Client: How does a binder cover an oily patch of leucines, valines and aromatic rings while accommodating the charged side chains and loop backbone around it? That is the problem on this STAS/SEC14 domain-containing protein from Alloalcanivorax.

The target sequence is: MIELMGIPDDRVVGVRIDGHVDKAAFDQIIAEIEARSAHHEKLRIYAEIHSLGGMSLETLLADFKFAVKNWRRFDREAIVSDRRWLQGIAPVVDKLFPGIEVKAFALDDADAARAWVQEP

The starting design, a 93-residue minibinder, is: MLSEEEIERKIRRFERDMRLIKLFMAAYYEYVALPVIKEFVENEAKESGGKMSEEEIREKKKRLGEEFKELLEKEFEEFKKEAEEELLREIRQ

Folding the sequences together gives this model.
């Protein structure tokens, strides 16, 4: 499942992932990002990933398309997960895309991740 | 009207951005797509109650990985084409 999380900073789109990610739920997250983009020059992501039960190839491709077309809309992404492969992607994205800071945190460090992503 | 220097900077930025996105595509495939496909197929095998052999599981992971790699390559070429068209419109102003 993928669902929005309440973060008390309107710049920050909070997402919780635990299990299977379906296309309809993914599309709702995208719609929220689009709606908030109207009110902020830059947005931020806080993603809390407890498990990934999979997603269709269609959904996975949509995620890639969104990232490639929209990376300039974001200046910070916090990836909060105990999965090592998710922690591995953060430095790669951070190095490749100037203007965006990407940091990985363990699930036990979720409070630090929330604080960091809400910094001015 | 853009100067020759401005045009050269736009072309170099376009070329740099395409190289970076291609590197990102490779990283995305290895660090995101393949692990997601692996977990999807393994969950399917568990739900099958043992009806999927180890060979069937391995073959499906390979097939979905190859299929998705082709989808990524197609998407990159479409994105590159769109970005090139936008660059040309900017230069011709």
């Amino acid at each position: 499942m993928i669902e929005l999380m309440g973060i008390p900073d309107d710049r920050v789109v909070g997402v919780r992932i635990d299990g299977h990610v379906d296309k309809a739920a993914f599309d709702q997250i995208i719609a929220e990002i689009e709606a908030r983009s109207a009110h902020h020059e830059k947005l931020r992501i806080y993603a809390e990933i407890h498990s990934l039960g999979g997603m269709s190839l269609e959904t996975l491709l949509a995620d890639f398309k969104f990232a490639v077309k929209n990376w300039r809309r974001f200046d910070r992404e916090a990836i909060v997960s105990d999965r090592r492969w998710l922690q591995g992607i953060a430095p790669v994205v951070d190095k490749l895309f100037p203007g965006i800071e990407v940091k990985a945190f363990a699930l036990d460090d979720a409070d630090a991740a929330r604080a960091w992503v809400q910094e001015p | 009207m853009l100067s020759e220097e401005e045009i050269e900077r736009k072309i170099r930025r376009f070329e740099r951005d395409m190289r970076l996105i291609k590197l990102f595509m490779a990283a995305y495939y290895e660090y995101v797509a393949l692990p997601v496909i692996k977990e999807f197929v393994e969950n399917e095998a568990k739900e099958s109650g043992g009806k999927m052999s180890e060979e069937e599981i391995r073959e499906k992971k390979k097939r979905l990985g190859e299929e998705f790699k082709e989808l990524l390559e197609k998407e990159f070429e479409e994105f590159k084409k769109e970005a090139e068209e936008e660059l040309l419109r900017e230069i011709r102003q």

Consultant: The binder lays two helices against that patch, with the first making most of the contacts. All structures and binding effects here are computed rather than measured, and may be mistaken.

Client: The first step edits the binder's first helix: arginine 13 to aspartate, phenylalanine 24 to tryptophan and alanine 33 to methionine. What happens?

Consultant: The design is predicted to bind much more weakly, with no reliable placement on the target. Originally, Arg13 sits near the target's like-charged Arg72, Ala33 grazes its Leu60, and Phe24 nestles among its Phe64, Ala67, Val68, Val93 and Phe97. Tryptophan may crowd that pocket, but no single edit can be blamed.

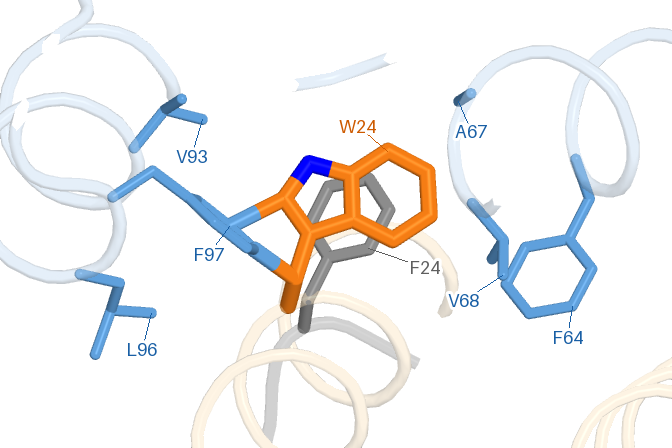
Phenylalanine 24 to tryptophan near target Phe64, Val68 and Phe97, with the old side chain gray, the new one orange and target residues blue. These views use one predicted model apiece and draw its polar contacts as dashes; the description keeps to bonds found in a majority of the models.

Client: What about glutamate 75 to methionine, in the second helix?

Consultant: Much weaker binding is predicted. Glu75 lies against target Leu61 and Lys65 and forms a salt bridge with the lysine. Methionine keeps the packing and adds target Phe64, but has no charge, which suggests the salt bridge matters more than extra nonpolar contact.

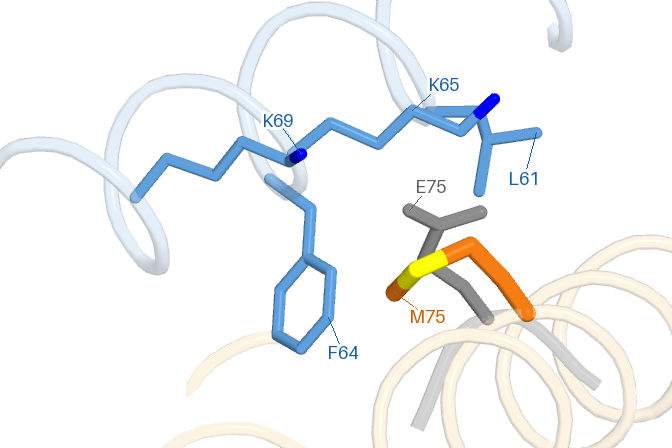
Glutamate 75 to methionine beside target Leu61, Phe64 and Lys65.

Client: And proline 35 to glutamate, in the first helix?

Consultant: Predicted binding is essentially unchanged. Either side chain rests on target Trp85, and binder Val32 picks up target Ile89 without evident benefit. The starting design remains the best design so far.

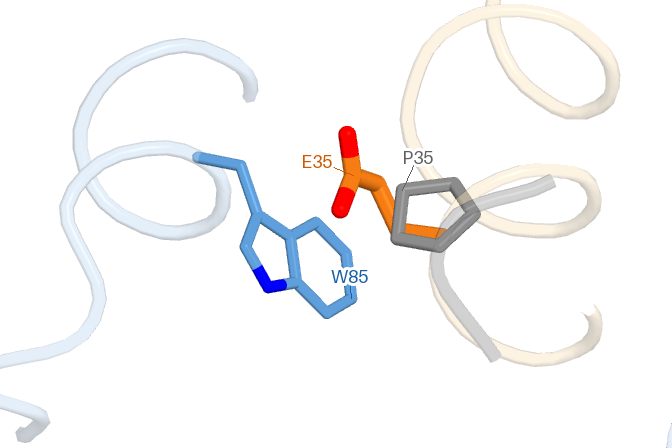
Proline 35 to glutamate beside target Trp85.

Client: How does tyrosine 28 to arginine fare, in the same helix?

Consultant: It is predicted to bind far more weakly, and its position becomes uncertain. Tyr28 packs against target Leu60, Asp63 and Phe64, and hydrogen-bonds to Asp63 and the Leu60 backbone. Arginine could in principle pair with the aspartate, but probably cannot reproduce the fit of a ring tipped with a hydroxyl.

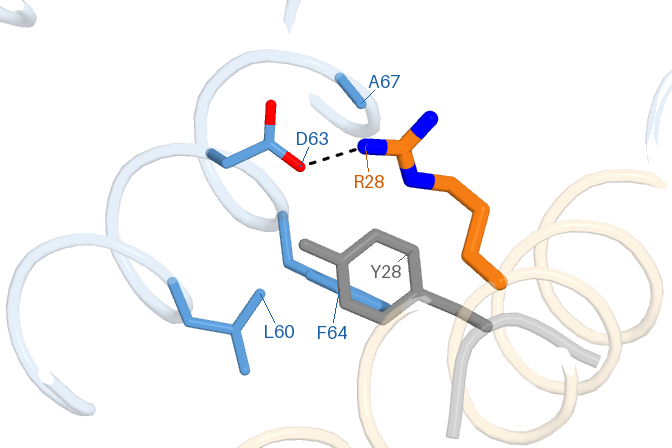
Tyrosine 28 to arginine near target Leu60, Asp63 and Phe64.

Client: What does isoleucine 21 to methionine do, earlier in that helix?

Consultant: This design is predicted to bind more tightly and becomes the best design so far. Both side chains touch target Val68, so the flexible methionine may help by letting the binder settle differently. Binder Tyr28 gains a hydrogen bond to the target's Phe64 backbone, and binder Phe40 reaches its Leu52 and Gly53. Target Arg72 loses both the repulsion from Arg13 and a salt bridge with Asp17, while binder Phe24 leaves target Ala67.

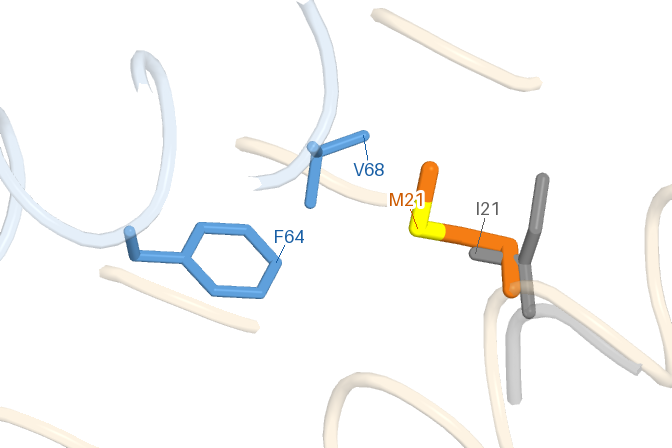
Isoleucine 21 to methionine near target Phe64 and Val68, with the old binder overlaid on the new pose.

Client: With Met21 carried forward, what about tyrosine 31 to arginine, also in the first helix?

Consultant: The prediction is weaker binding. Tyr31 now leans on target Val92, whereas arginine only brushes Trp85, Gly88, Ile89 and Val92. Binder Phe40 also loses target Leu52, Gly53 and Met55, so the cost may lie partly in that loop.

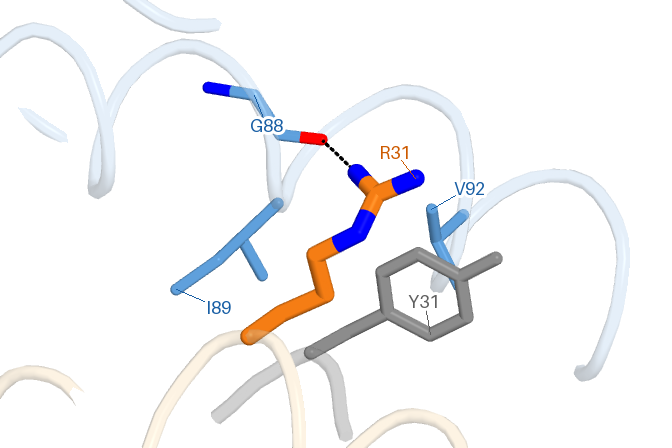
Tyrosine 31 to arginine near target Gly88, Ile89 and Val92.

Client: And glutamate 75 to histidine?

Consultant: That is predicted to bind much more weakly. The binder adopts another pose, with His75 against target Pro91 and Val92 and hydrogen-bonded to the Gly88 backbone. As with methionine, the salt bridge to target Lys65 is gone, so it may help hold the second helix in place.

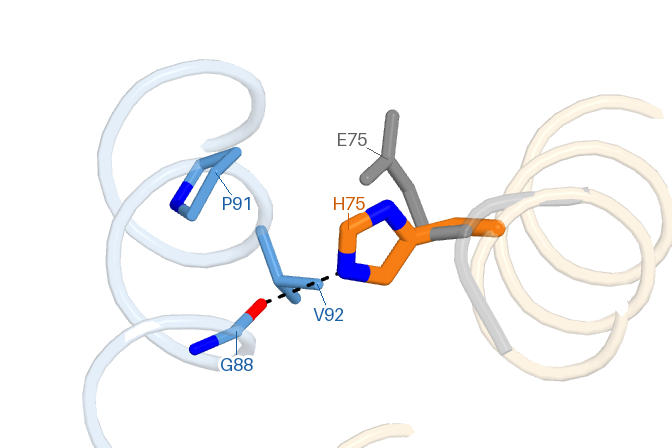
Glutamate 75 to histidine near target Gly88, Pro91 and Val92, with the old binder overlaid on the new pose.

Client: What follows from glutamate 39 to leucine, late in the first helix?

Consultant: The binder is predicted to bind more weakly. Glu39 makes a salt bridge with target Arg83 and a hydrogen bond with Trp85; leucine can make neither and turns to target Leu52. Nonpolar contacts elsewhere come and go, but the lost polar pairings are the likeliest cause.

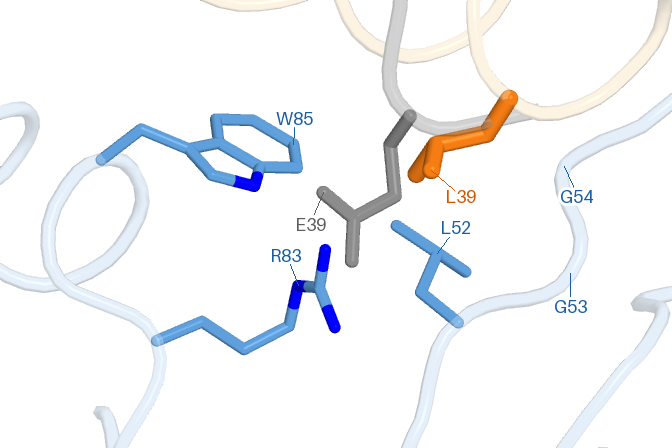
Glutamate 39 to leucine near target Leu52, Arg83 and Trp85.

Client: Suppose one step combines alanine 33 to phenylalanine, proline 35 to lysine and phenylalanine 40 to leucine?

Consultant: Predicted binding is far weaker, and no trustworthy pose emerges. Beforehand, Ala33 skims target Leu60, Pro35 meets its Trp85, and Phe40 covers its loop from Leu52 to Met55. Added bulk, new charge or altered loop packing could each be responsible.

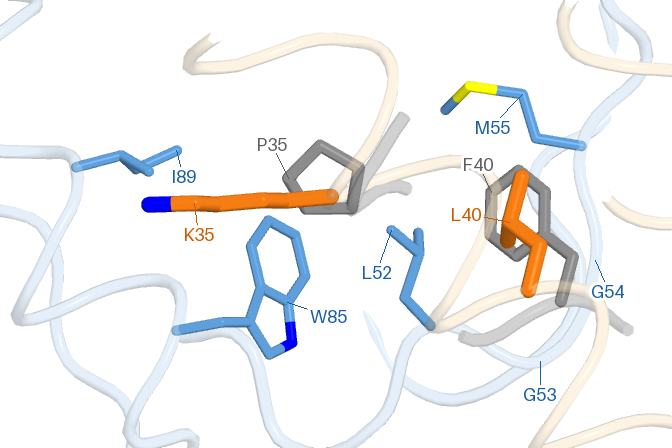
Phenylalanine 40 to leucine and proline 35 to lysine near target Leu52 to Met55, Trp85 and Ile89.

Client: How about tyrosine 28 to tryptophan?

Consultant: It is predicted to bind much more weakly, without a dependable pose. Tryptophan is aromatic but larger, and lacks the hydroxyl. Taken with arginine, this suggests that tyrosine's particular shape and hydrogen bonding suit target Leu60, Asp63 and Phe64.

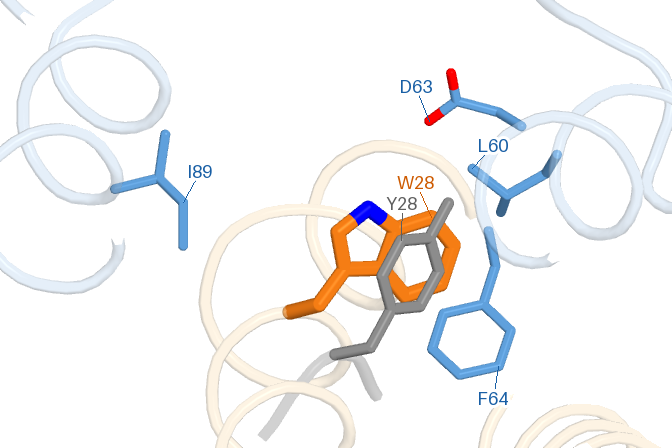
Tryptophan replacing tyrosine 28 near target Leu60, Asp63 and Phe64.

Client: And valine 32 to arginine, one helical turn along?

Consultant: Far weaker binding is expected. Val32 only just reaches target Trp85 and Ile89, while arginine forms a salt bridge with target Asp63. The binder shifts, however: despite some new packing, its Tyr31, Val36 and Glu39 lose target Val92, Trp85 and Arg83, respectively. The new bridge apparently costs more than it brings.

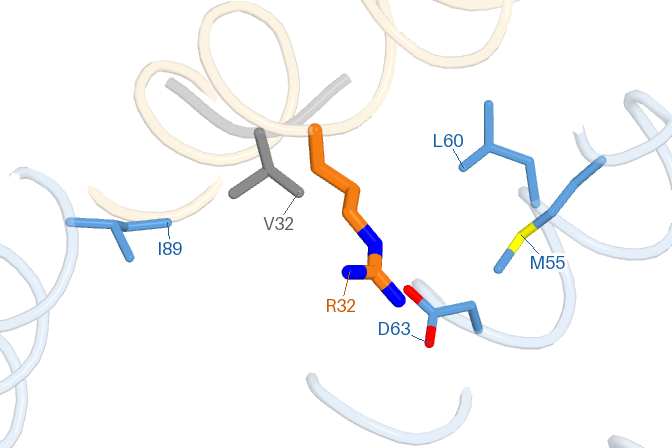
Valine 32 to arginine near target Leu60, Asp63 and Ile89.

Client: What about leucine 64 to valine, in the binder's second helix?

Consultant: The design is predicted to bind much more weakly, although valine makes fuller contact with target Leu57. Binder Glu39 loses its hydrogen bond to target Trp85, and binder Phe40 loses target Leu52 and Gly53, while other packing appears. Valine suits helices less well than leucine, but the contacts do not clearly explain so large a drop.

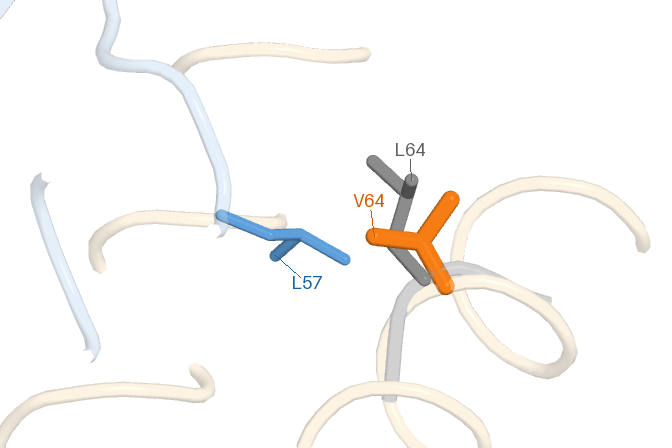
Leucine 64 to valine beside target Leu57.

Client: What happens with methionine 21 to tyrosine?

Consultant: Tighter binding is predicted, making this the best design so far. Methionine touches target Val68, whereas tyrosine spans Val68 and Phe64, and binder Phe24 regains target Ala67. The broad ring probably covers this oily surface better.

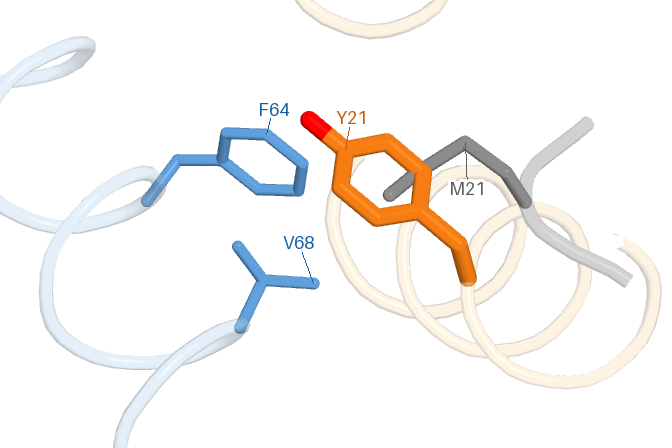
Methionine 21 to tyrosine beside target Phe64 and Val68.

Client: Keeping Tyr21, what about tyrosine 28 to asparagine, phenylalanine 40 to methionine and glutamate 75 to tryptophan together?

Consultant: That combination is predicted to bind far more weakly, and its docking is unresolved. It removes the ring beside target Asp63, the ring over the target's loop and the charge facing its Lys65. Earlier edits make positions 28 and 75 suspects, though this step cannot separate them.

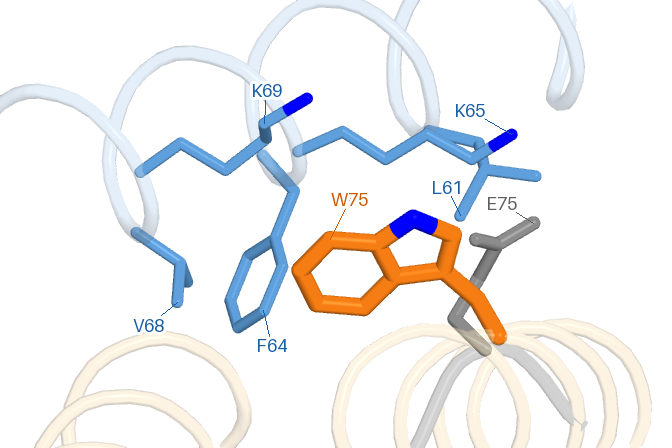
Glutamate 75 to tryptophan near target Leu61, Phe64 and Lys65.

Client: And tyrosine 31 to arginine on this Tyr21 design?

Consultant: Predicted binding stays about the same, so Tyr31 is retained. Here arginine preserves the packing against target Val92, presumably through its hydrocarbon stem. Compared with the Met21 design, this suggests that an edit's cost depends on how the surrounding interface sits.

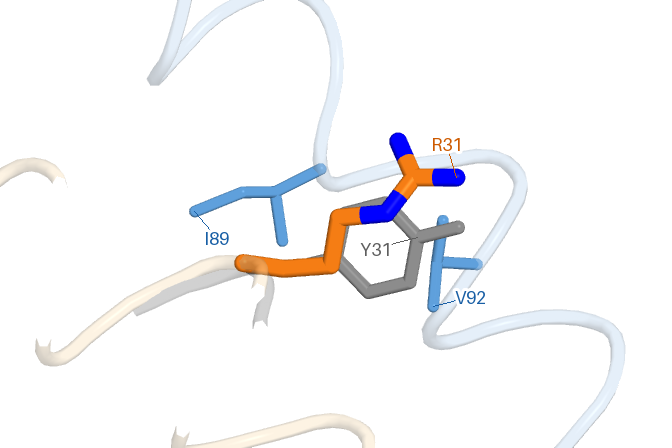
Tyrosine 31 to arginine near target Ile89 and Val92.

Client: What about leucine 23 to isoleucine, alanine 27 to valine and phenylalanine 40 to threonine, all in the first helix?

Consultant: Together they are predicted to bind more tightly, and they are kept. Ile23, like leucine, hardly reaches target Leu96 and Phe97. Val27 packs against target Val92, where alanine only grazed Leu96. Thr40 covers less of the target's loop than phenylalanine, but keeps Gly54 and hydrogen-bonds to the Met55 backbone. Binder Val36, Ile37 and Asn43 gain packing, while Glu75 leaves target Leu61. The credit cannot be assigned to one edit.

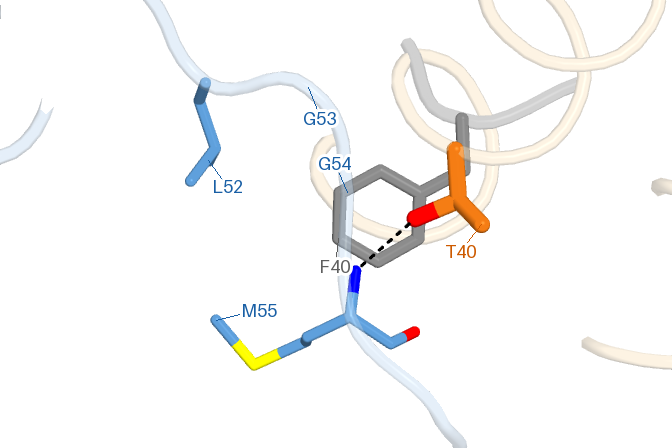
Phenylalanine 40 to threonine beside target Leu52, Gly53, Gly54 and Met55.

Client: Which design is best overall?

Consultant: That last one, carrying Tyr21, Ile23, Val27 and Thr40. It is predicted to bind much more tightly than the starting design, with a confidently modelled interface.

Its sequence is: MLSEEEIERKIRRFERDMRLYKIFMAVYYEYVALPVIKETVENEAKESGGKMSEEEIREKKKRLGEEFKELLEKEFEEFKKEAEEELLREIRQ

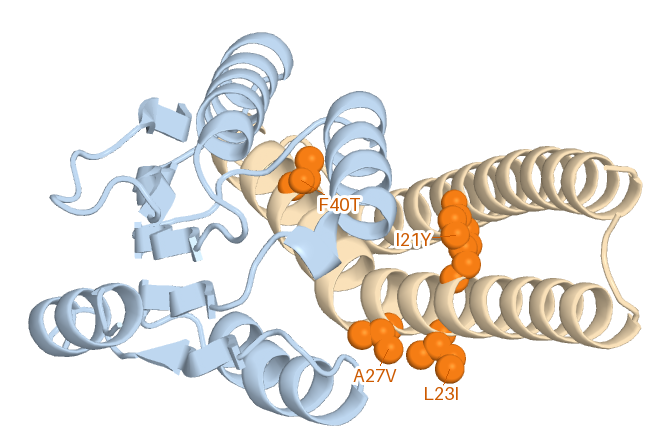
The final complex, with the target pale blue, the binder pale orange and side chains that differ from the start as orange spheres.

Client: So what does this target want from a binder?

Consultant: The predictions favor an aromatic core: binder Tyr21 and Phe24 over target Phe64 and Val68, with Tyr28 packing and hydrogen-bonding around target Leu60, Asp63 and Phe64. Nonpolar binder residues, including Val36, Ile37, Phe68 and Leu71, cover target Leu57, Leu60 and Leu61. At the edges, the predictions favor glutamates at binder positions 39 and 75, facing target Arg83 and Lys65. Valine at 27 and a small hydrogen-bonding residue at 40 fit too, though they are supported only as part of a combination.

Binder position 35 tolerates glutamate, and position 31 tolerates arginine in one setting. The predictions argue against replacing Tyr28, removing either glutamate's charge, shortening binder Leu64 to valine, or adding a salt bridge, as at position 32, that pulls the binder off its other contacts.